The starting design was an 85-residue minibinder against a bacterial maltose O-acyltransferase (MAT)-like acetyltransferase.

Target sequence: MKKILRKISTKLHKLKIYYYKHILSNYKLNSKCKINMPTLFNTFKGSNIQIADDVILGFFPSPYFYDSYNHIDIRHGGGCYIKSKTVINNNFCLIANKCDIVIEENCFIGTNFKALNSDFHGLLVKDRNNEQAIKNADINIGKNCFIGDNVTVLKGVSLGQNCVVAAGSVVTKSFAKNSLIAGNPAKFIKEIENEV

Starting sequence: SELAAMKVFFREVIDRRKAKGSPDQTVGGIAEIGKYSVIIHASQQGPDDYKAKVIIEDDKKAKEINARVKNADELAEIVLKEFNQ

Predicted complex (target, then binder):
């Protein structure tokens, strides 16, 4: 009984991955990347998603595997680019407007990762519904970054290569290569001495 | 030269999206250029008018440089001049 129920659960999970990718998504992803979680691929108005063939989206056994989905939502000419050998764990959210989110090669990103390259609303009360007041700025995650669980990266952030972001951080500004950063807002903790 | 390579990199970043002259969009990039690690963010304010922030680092120091320039080449020249002061 238990062995049969596990096989049914595995089939239902794979069907949900198929349903999200081919029925709910409006973007046809042209990639051989490994999709281990239901993932929404949505674009609007000339937007692009490119994911390298050896990227891994989602992981078992990790939190949120049975009750979440990954959200990719690229609007108004924005782009999402996830480069070779990057692994992103479960329940991530990538939302771009007009500008790009770029995740370079060989990044390891924990659960509940969020990257938002836009304010989505104007800052002033009078501008809350004014699309022309919305500020947008590229996000770039450099090569070989390690990002802990529950990290949020906001618009205009570039992380240099080999950075480490502690779990629970909110990254609001850019950091040079080999930086350990932590907190909300994230601050420089120390330089990581990588082998030369 | 590192200046020439930096000019090429800054042009590639600034020309992405064919520079539509919108201050509500900031483009960015990261590169290793010779001994320098470079992060750039820039937005076009108008024809030949860019607002840029550059974080540049070598093996000894890092510096944040903010500039308003007419093009990528001017930005590269200012950044290396100010970094090496």

All structures and binding effects described here were computed, not measured.

The binder's loop and first strand, at Asp24, Thr26 and Gly28, made backbone hydrogen bonds to target Asn136 and Asp138. From its first helix, Arg16 and Arg17 formed salt bridges with target Asp138 and Asp100, respectively. Its strands laid Ile30, Ile39 and His41 around target Ser158 and Ile55 against target Ser174, while its Glu32 and Ser37 met target Lys177.

Round 1 put asparagine in place of binder Asp24, and this was predicted to help binding. The loop residue gave up a salt bridge with target Lys98, kept its backbone pairing with Asn136, and now hydrogen-bonded to the Gln132 backbone and rested against Lys135. Binder Gln25 also gained a hydrogen bond to target Asn136. A neutral side chain may suit this target loop better than an acid. The variant became the running best.

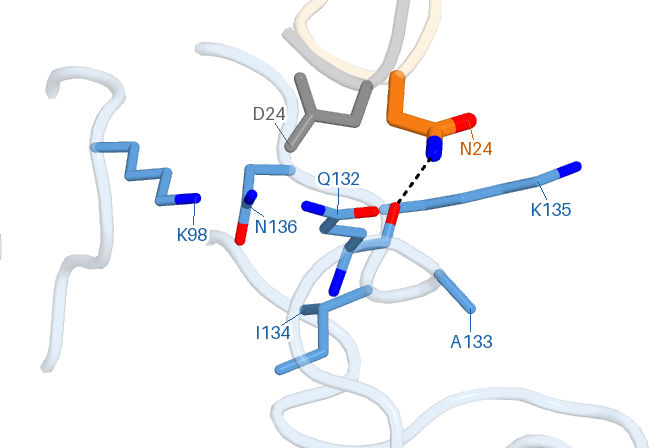
Asparagine in place of Asp24 near target Lys98, Gln132 and Asn136, with the old side chain gray, the new one orange and target residues blue. Here and below, any dashes link polar atoms that lie close in one sampled model; only those that persist from model to model count as bonds in the text.

In round 2, arginine in place of binder Val27 and valine in place of Ala62 probably improved binding, according to the prediction. On the first strand, Val27 had only grazed target Asp138, whereas the longer arginine hydrogen-bonded to the backbone of target Lys98. On the fourth, Val62 brushed target Ala176, where alanine had made no lasting contact. Neither mutation could be credited alone, and both were carried forward.

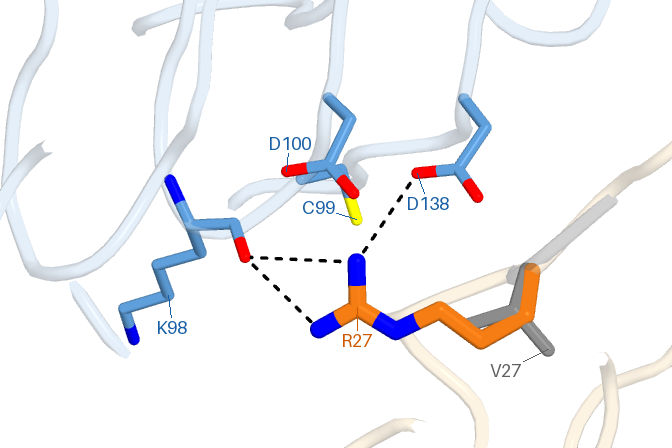
Arginine in place of Val27, with target Lys98, Asp100 and Asp138.

Round 3 combined leucine in place of binder Arg27 with glutamine in place of Gly28, and predicted affinity was severely compromised. These first-strand residues had hydrogen-bonded to target Lys98 and Asp138, but the variant could not be placed reliably, leaving no new contacts to interpret. Crowding at the glycine's position was one possible cause. The pair was dropped.

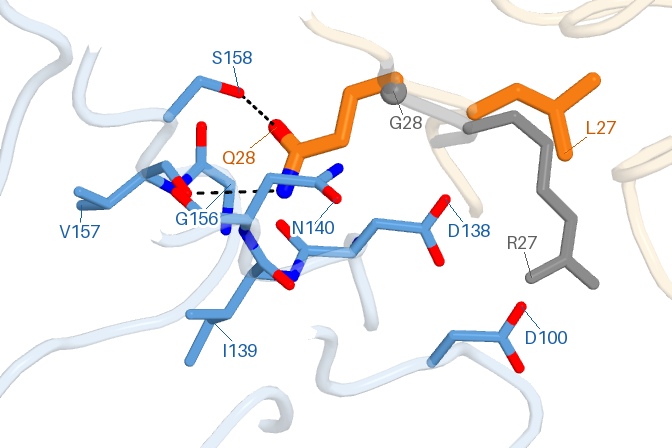
Leucine in place of Arg27 and glutamine in place of Gly28, with target Asp100, Asp138, Asn140 and Ser158.

Round 4 brought leucine in place of binder Asn24, which left modelled binding about the same. Leucine traded the hydrogen bond to target Gln132 for packing against Ala133, Ile134 and Lys135, and the backbone pairing with Asn136 survived. Either neutral residue apparently served here. The running best kept asparagine.

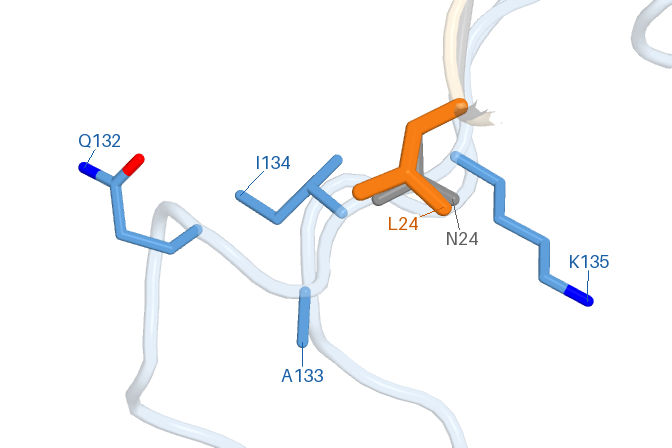
Leucine in place of Asn24, beside target Gln132 through Lys135.

Tyrosine in place of binder His41, in round 5, was expected to impair binding greatly. On the second strand, histidine had packed against and hydrogen-bonded to both target Gly156 and Ser158. Tyrosine held on to Gly156 but left Ser158 and bonded to target Ser174. Despite some gains elsewhere, binder Ser37 lost its hydrogen bond to target Lys177, and binder Ile55 came off Ser174. The larger ring seemed to disturb a close fit, and histidine stayed.

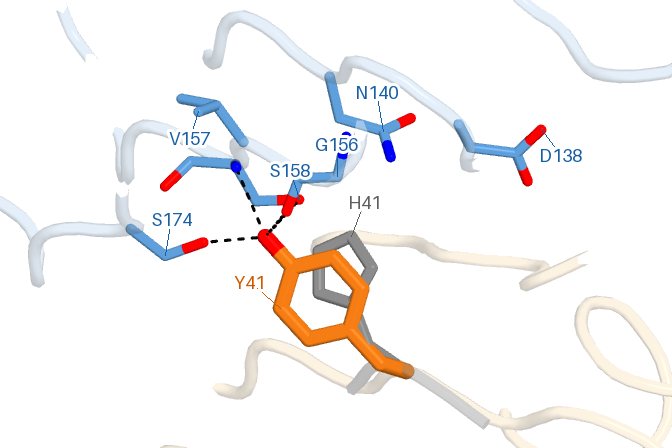
Tyrosine in place of His41, with target Gly156, Ser158 and Ser174.

With isoleucine in place of binder Met6 in round 6, computed affinity was essentially unaltered. Neither residue made a lasting target contact from this spot in the first helix, and new packing between binder Glu32 and target Gln161 brought no evident benefit. Methionine stayed.

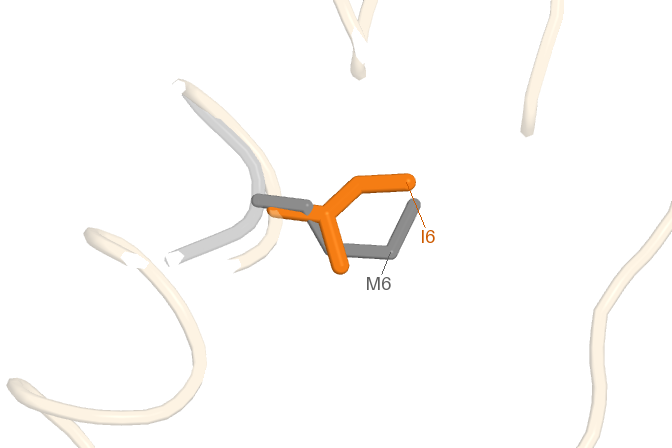
Isoleucine in place of Met6, with no target residue close enough to draw.

Round 7 paired tyrosine in place of binder Gly28 with tyrosine in place of Ile55, which hurt predicted binding badly. The glycine backbone had bonded to target Asp138, and the third-strand isoleucine had leaned on target Ser174. No trustworthy arrangement emerged for the variant. Either ring might have been too bulky, and neither was kept.

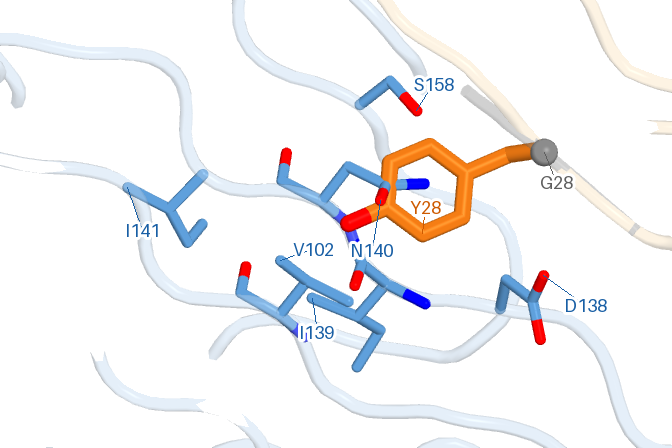
Tyrosine in place of Gly28, laid onto the earlier design's pose near target Asp138, Asn140 and Ser158.

In round 8, isoleucine in place of binder Val54 made no appreciable difference to predicted binding. This third-strand position did not engage the target with either side chain, although neighboring Ile55 gained contact with target Ala176. The running best was unchanged.

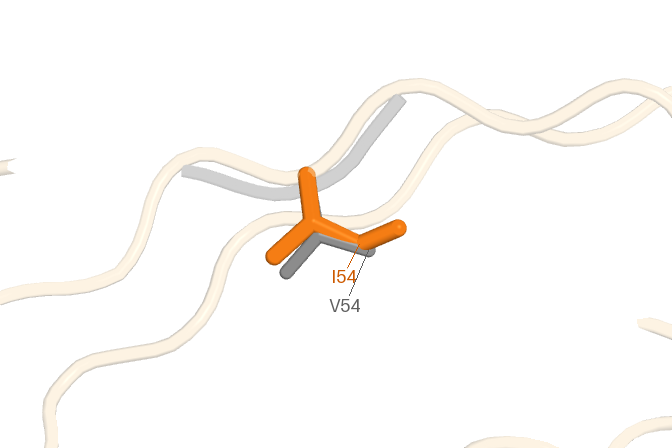
Isoleucine in place of Val54, with no target residue within drawing range.

For round 9, with glutamate in place of binder Asn24 and valine in place of Ser37, modelled affinity fell sharply. Asparagine had hydrogen-bonded to target Gln132, and the second-strand serine to target Lys177. The new complex was too uncertain to read. An acid at position 24 would fit the lesson of round 1 as a cause, but valine could equally have been responsible. Both were discarded.

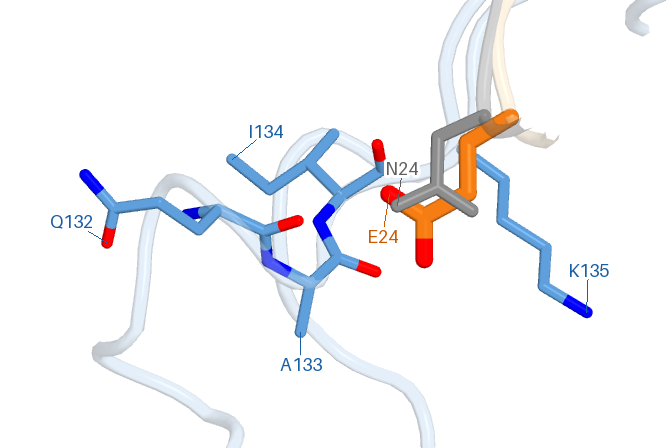
Glutamate in place of Asn24, laid onto the earlier design's pose beside target Gln132 through Lys135.

Round 10 took valine in place of binder Arg27 and serine in place of Gly28, and the pair was predicted to hurt binding. Valine lost the bond to target Lys98 and merely skimmed Asp138. Serine added hydrogen bonds to target Asn140 and Ser158, but binder His41 lost its hold on Ser158 and its packing on Gly156, and bonded to Ser174. Even a small side chain at position 28 may displace useful contacts, though losing arginine could also explain the result. Neither mutation was kept.

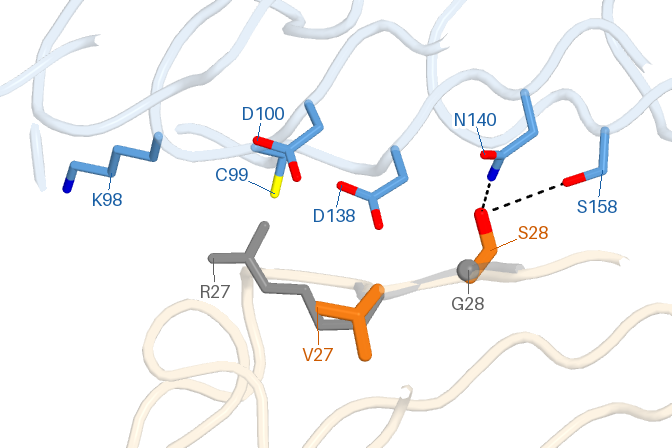
Valine in place of Arg27 and serine in place of Gly28, with target Lys98, Asp138, Asn140 and Ser158.

Glutamine in place of binder Ser37, in round 11, probably impaired binding, as modelled. It lost serine's hydrogen bond to target Lys177, while packing against Gly160 and Lys177 and bonding to the Gln161 backbone. Binder Glu57 also moved away from target Glu191 and bonded to the Lys177 backbone. These contacts did not clearly explain the decline. Serine remained.

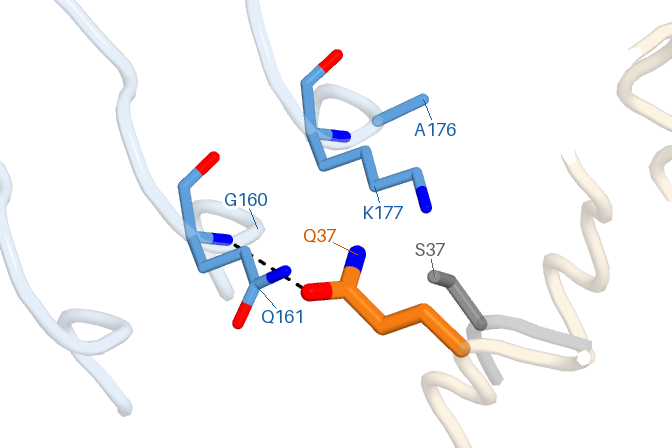
Glutamine in place of Ser37, with target Gly160, Gln161 and Lys177.

With alanine in place of binder Arg17 in round 12, predicted affinity was greatly improved. In the running best, this helix arginine only grazed target Lys98, and alanine made no lasting contact. Around it, however, binder Lys20 gained a hydrogen bond to the Lys98 backbone, and binder Arg27 settled against target Asp138 and formed a salt bridge with Asp100, which binder Arg16 released. Removing a long, charged neighbor may have freed these side chains to find better partners. This became the running best.

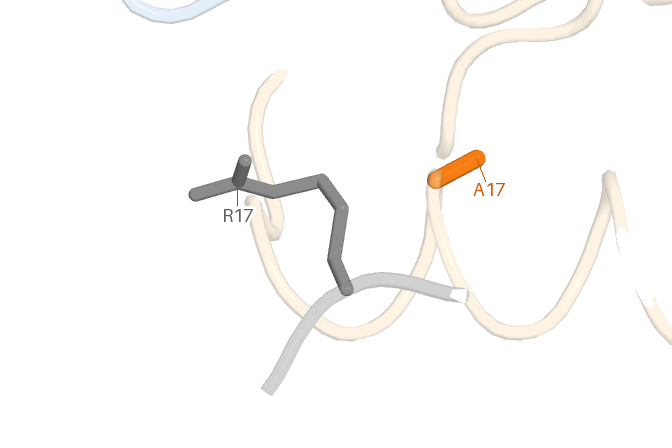
Alanine in place of Arg17, with the old binder laid onto the new pose and no target residue near enough to draw.

Round 13 introduced serine in place of binder Asn24 and glutamine in place of Ile30, which hurt computed binding. Serine kept the contacts with target Lys135 and Asn136 but lost Gln132. On the first strand, glutamine exchanged isoleucine's packing against target Asn140 and Ser158 for a hydrogen bond to the Leu159 backbone. Since leucine at position 24 had managed without the Gln132 bond, lost packing was a plausible but unproven cause. The pair was dropped.

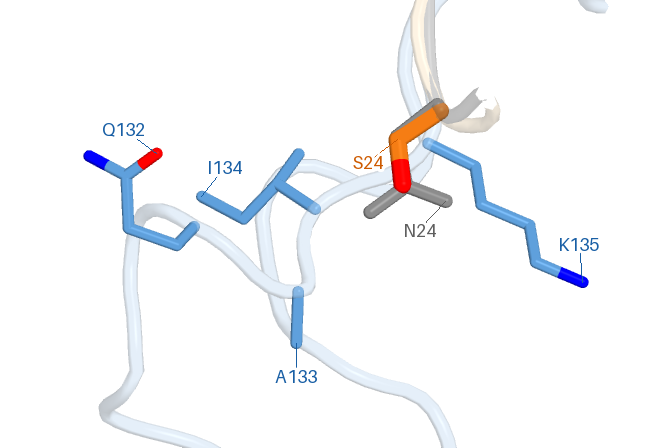
Serine in place of Asn24, beside target Gln132 through Lys135.

In round 14, asparagine in place of binder Arg27 and isoleucine in place of Val62 were expected to impair binding. Asparagine still touched and hydrogen-bonded to target Asp138, but arginine's salt bridges to Asp100 and Asp138 were gone. Isoleucine sat more fully against target Ala176. The loss of charge beside these acids may have outweighed that packing. The running best stood.

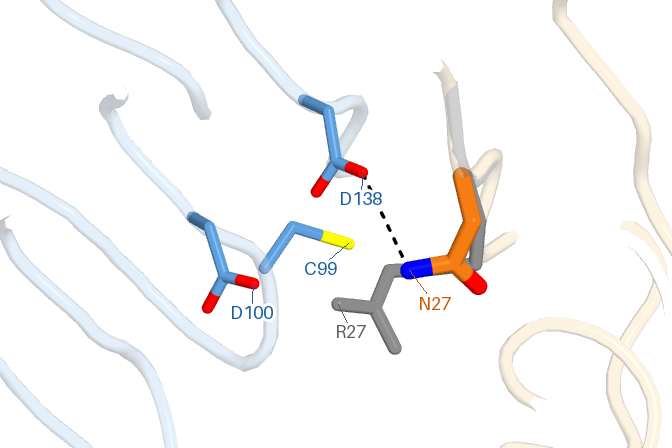
Asparagine in place of Arg27, with target Cys99, Asp100 and Asp138.

For asparagine in place of binder Ser37, in round 15, predicted affinity was about unaltered. Asparagine lay against target Lys177 without serine's hydrogen bond, while binder Glu32 gained a salt bridge to target Lys143 and a hydrogen bond to Gln161. The serine bond thus seemed replaceable, and glutamine's earlier trouble may have been its length. Serine was retained.

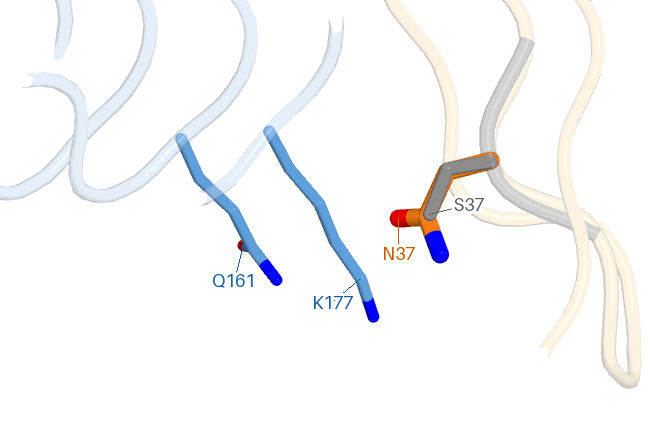
Asparagine in place of Ser37, with target Gln161 and Lys177.

Round 16 put glutamine in place of binder Glu57, and modelled binding hardly changed. This third-strand mutation removed a negative charge near target Glu191 and added a hydrogen bond to the backbone of target Lys177, which both side chains packed against. Binder Glu32 and Val62 gained contacts too, so the lack of benefit went unexplained. The mutation was not kept.

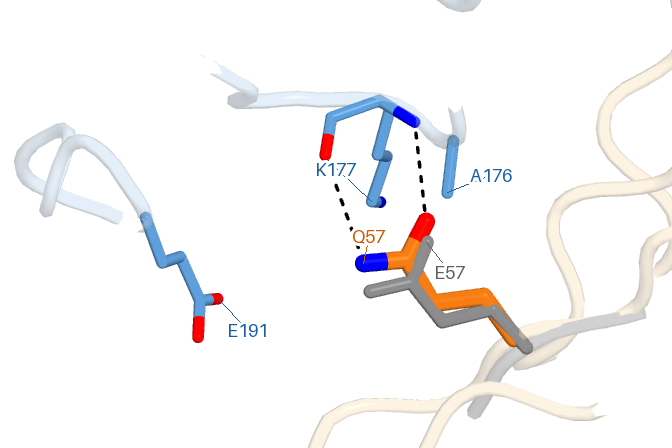
Glutamine in place of Glu57, with target Ala176, Lys177 and Glu191.

The best design overall came from round 12. It carried Ala17, Asn24, Arg27 and Val62, and was predicted to bind far better than the start, with a confidently modelled interface.

Final sequence: SELAAMKVFFREVIDRAKAKGSPNQTRGGIAEIGKYSVIIHASQQGPDDYKAKVIIEDDKKVKEINARVKNADELAEIVLKEFNQ

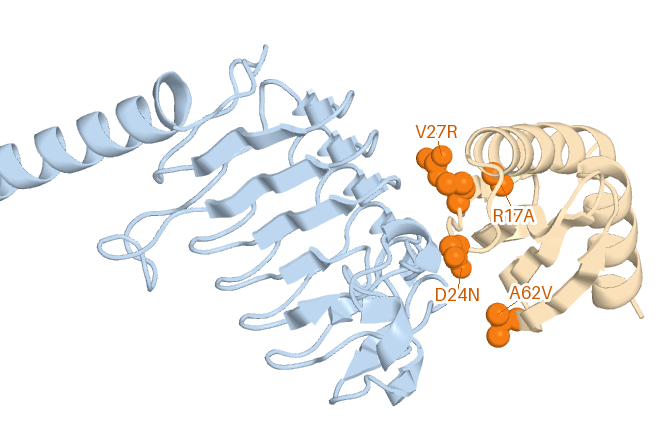
The whole final complex, with the target pale blue, the binder pale orange and the side chains that differ from the start as orange spheres.

The predictions favored a binder whose backbone at positions 24, 26 and 28 hydrogen-bonded along target Asn136 and Asp138, with neutral asparagine or leucine at 24 and glycine at 28. They favored binder Arg27 facing target Asp100 and Asp138, supported by binder Arg16 and Lys20, with a small residue at 17. Around target Ser158, the best design used hydrophobic Ile30 and Ile39 and the compact, hydrogen-bonding ring of His41, with its Ile55 against target Ser174. Beside target Lys177, a short polar residue, serine or asparagine, suited position 37.

The predictions disfavored aspartate at binder position 24, glutamine at 37 and tyrosine at 41. Every variant that replaced Gly28, Arg27 or Ile30 also fared worse, although each carried a second mutation. Conservative changes away from the interface offered no predicted gain, and a new hydrogen bond was no assurance of one, especially when existing packing was lost.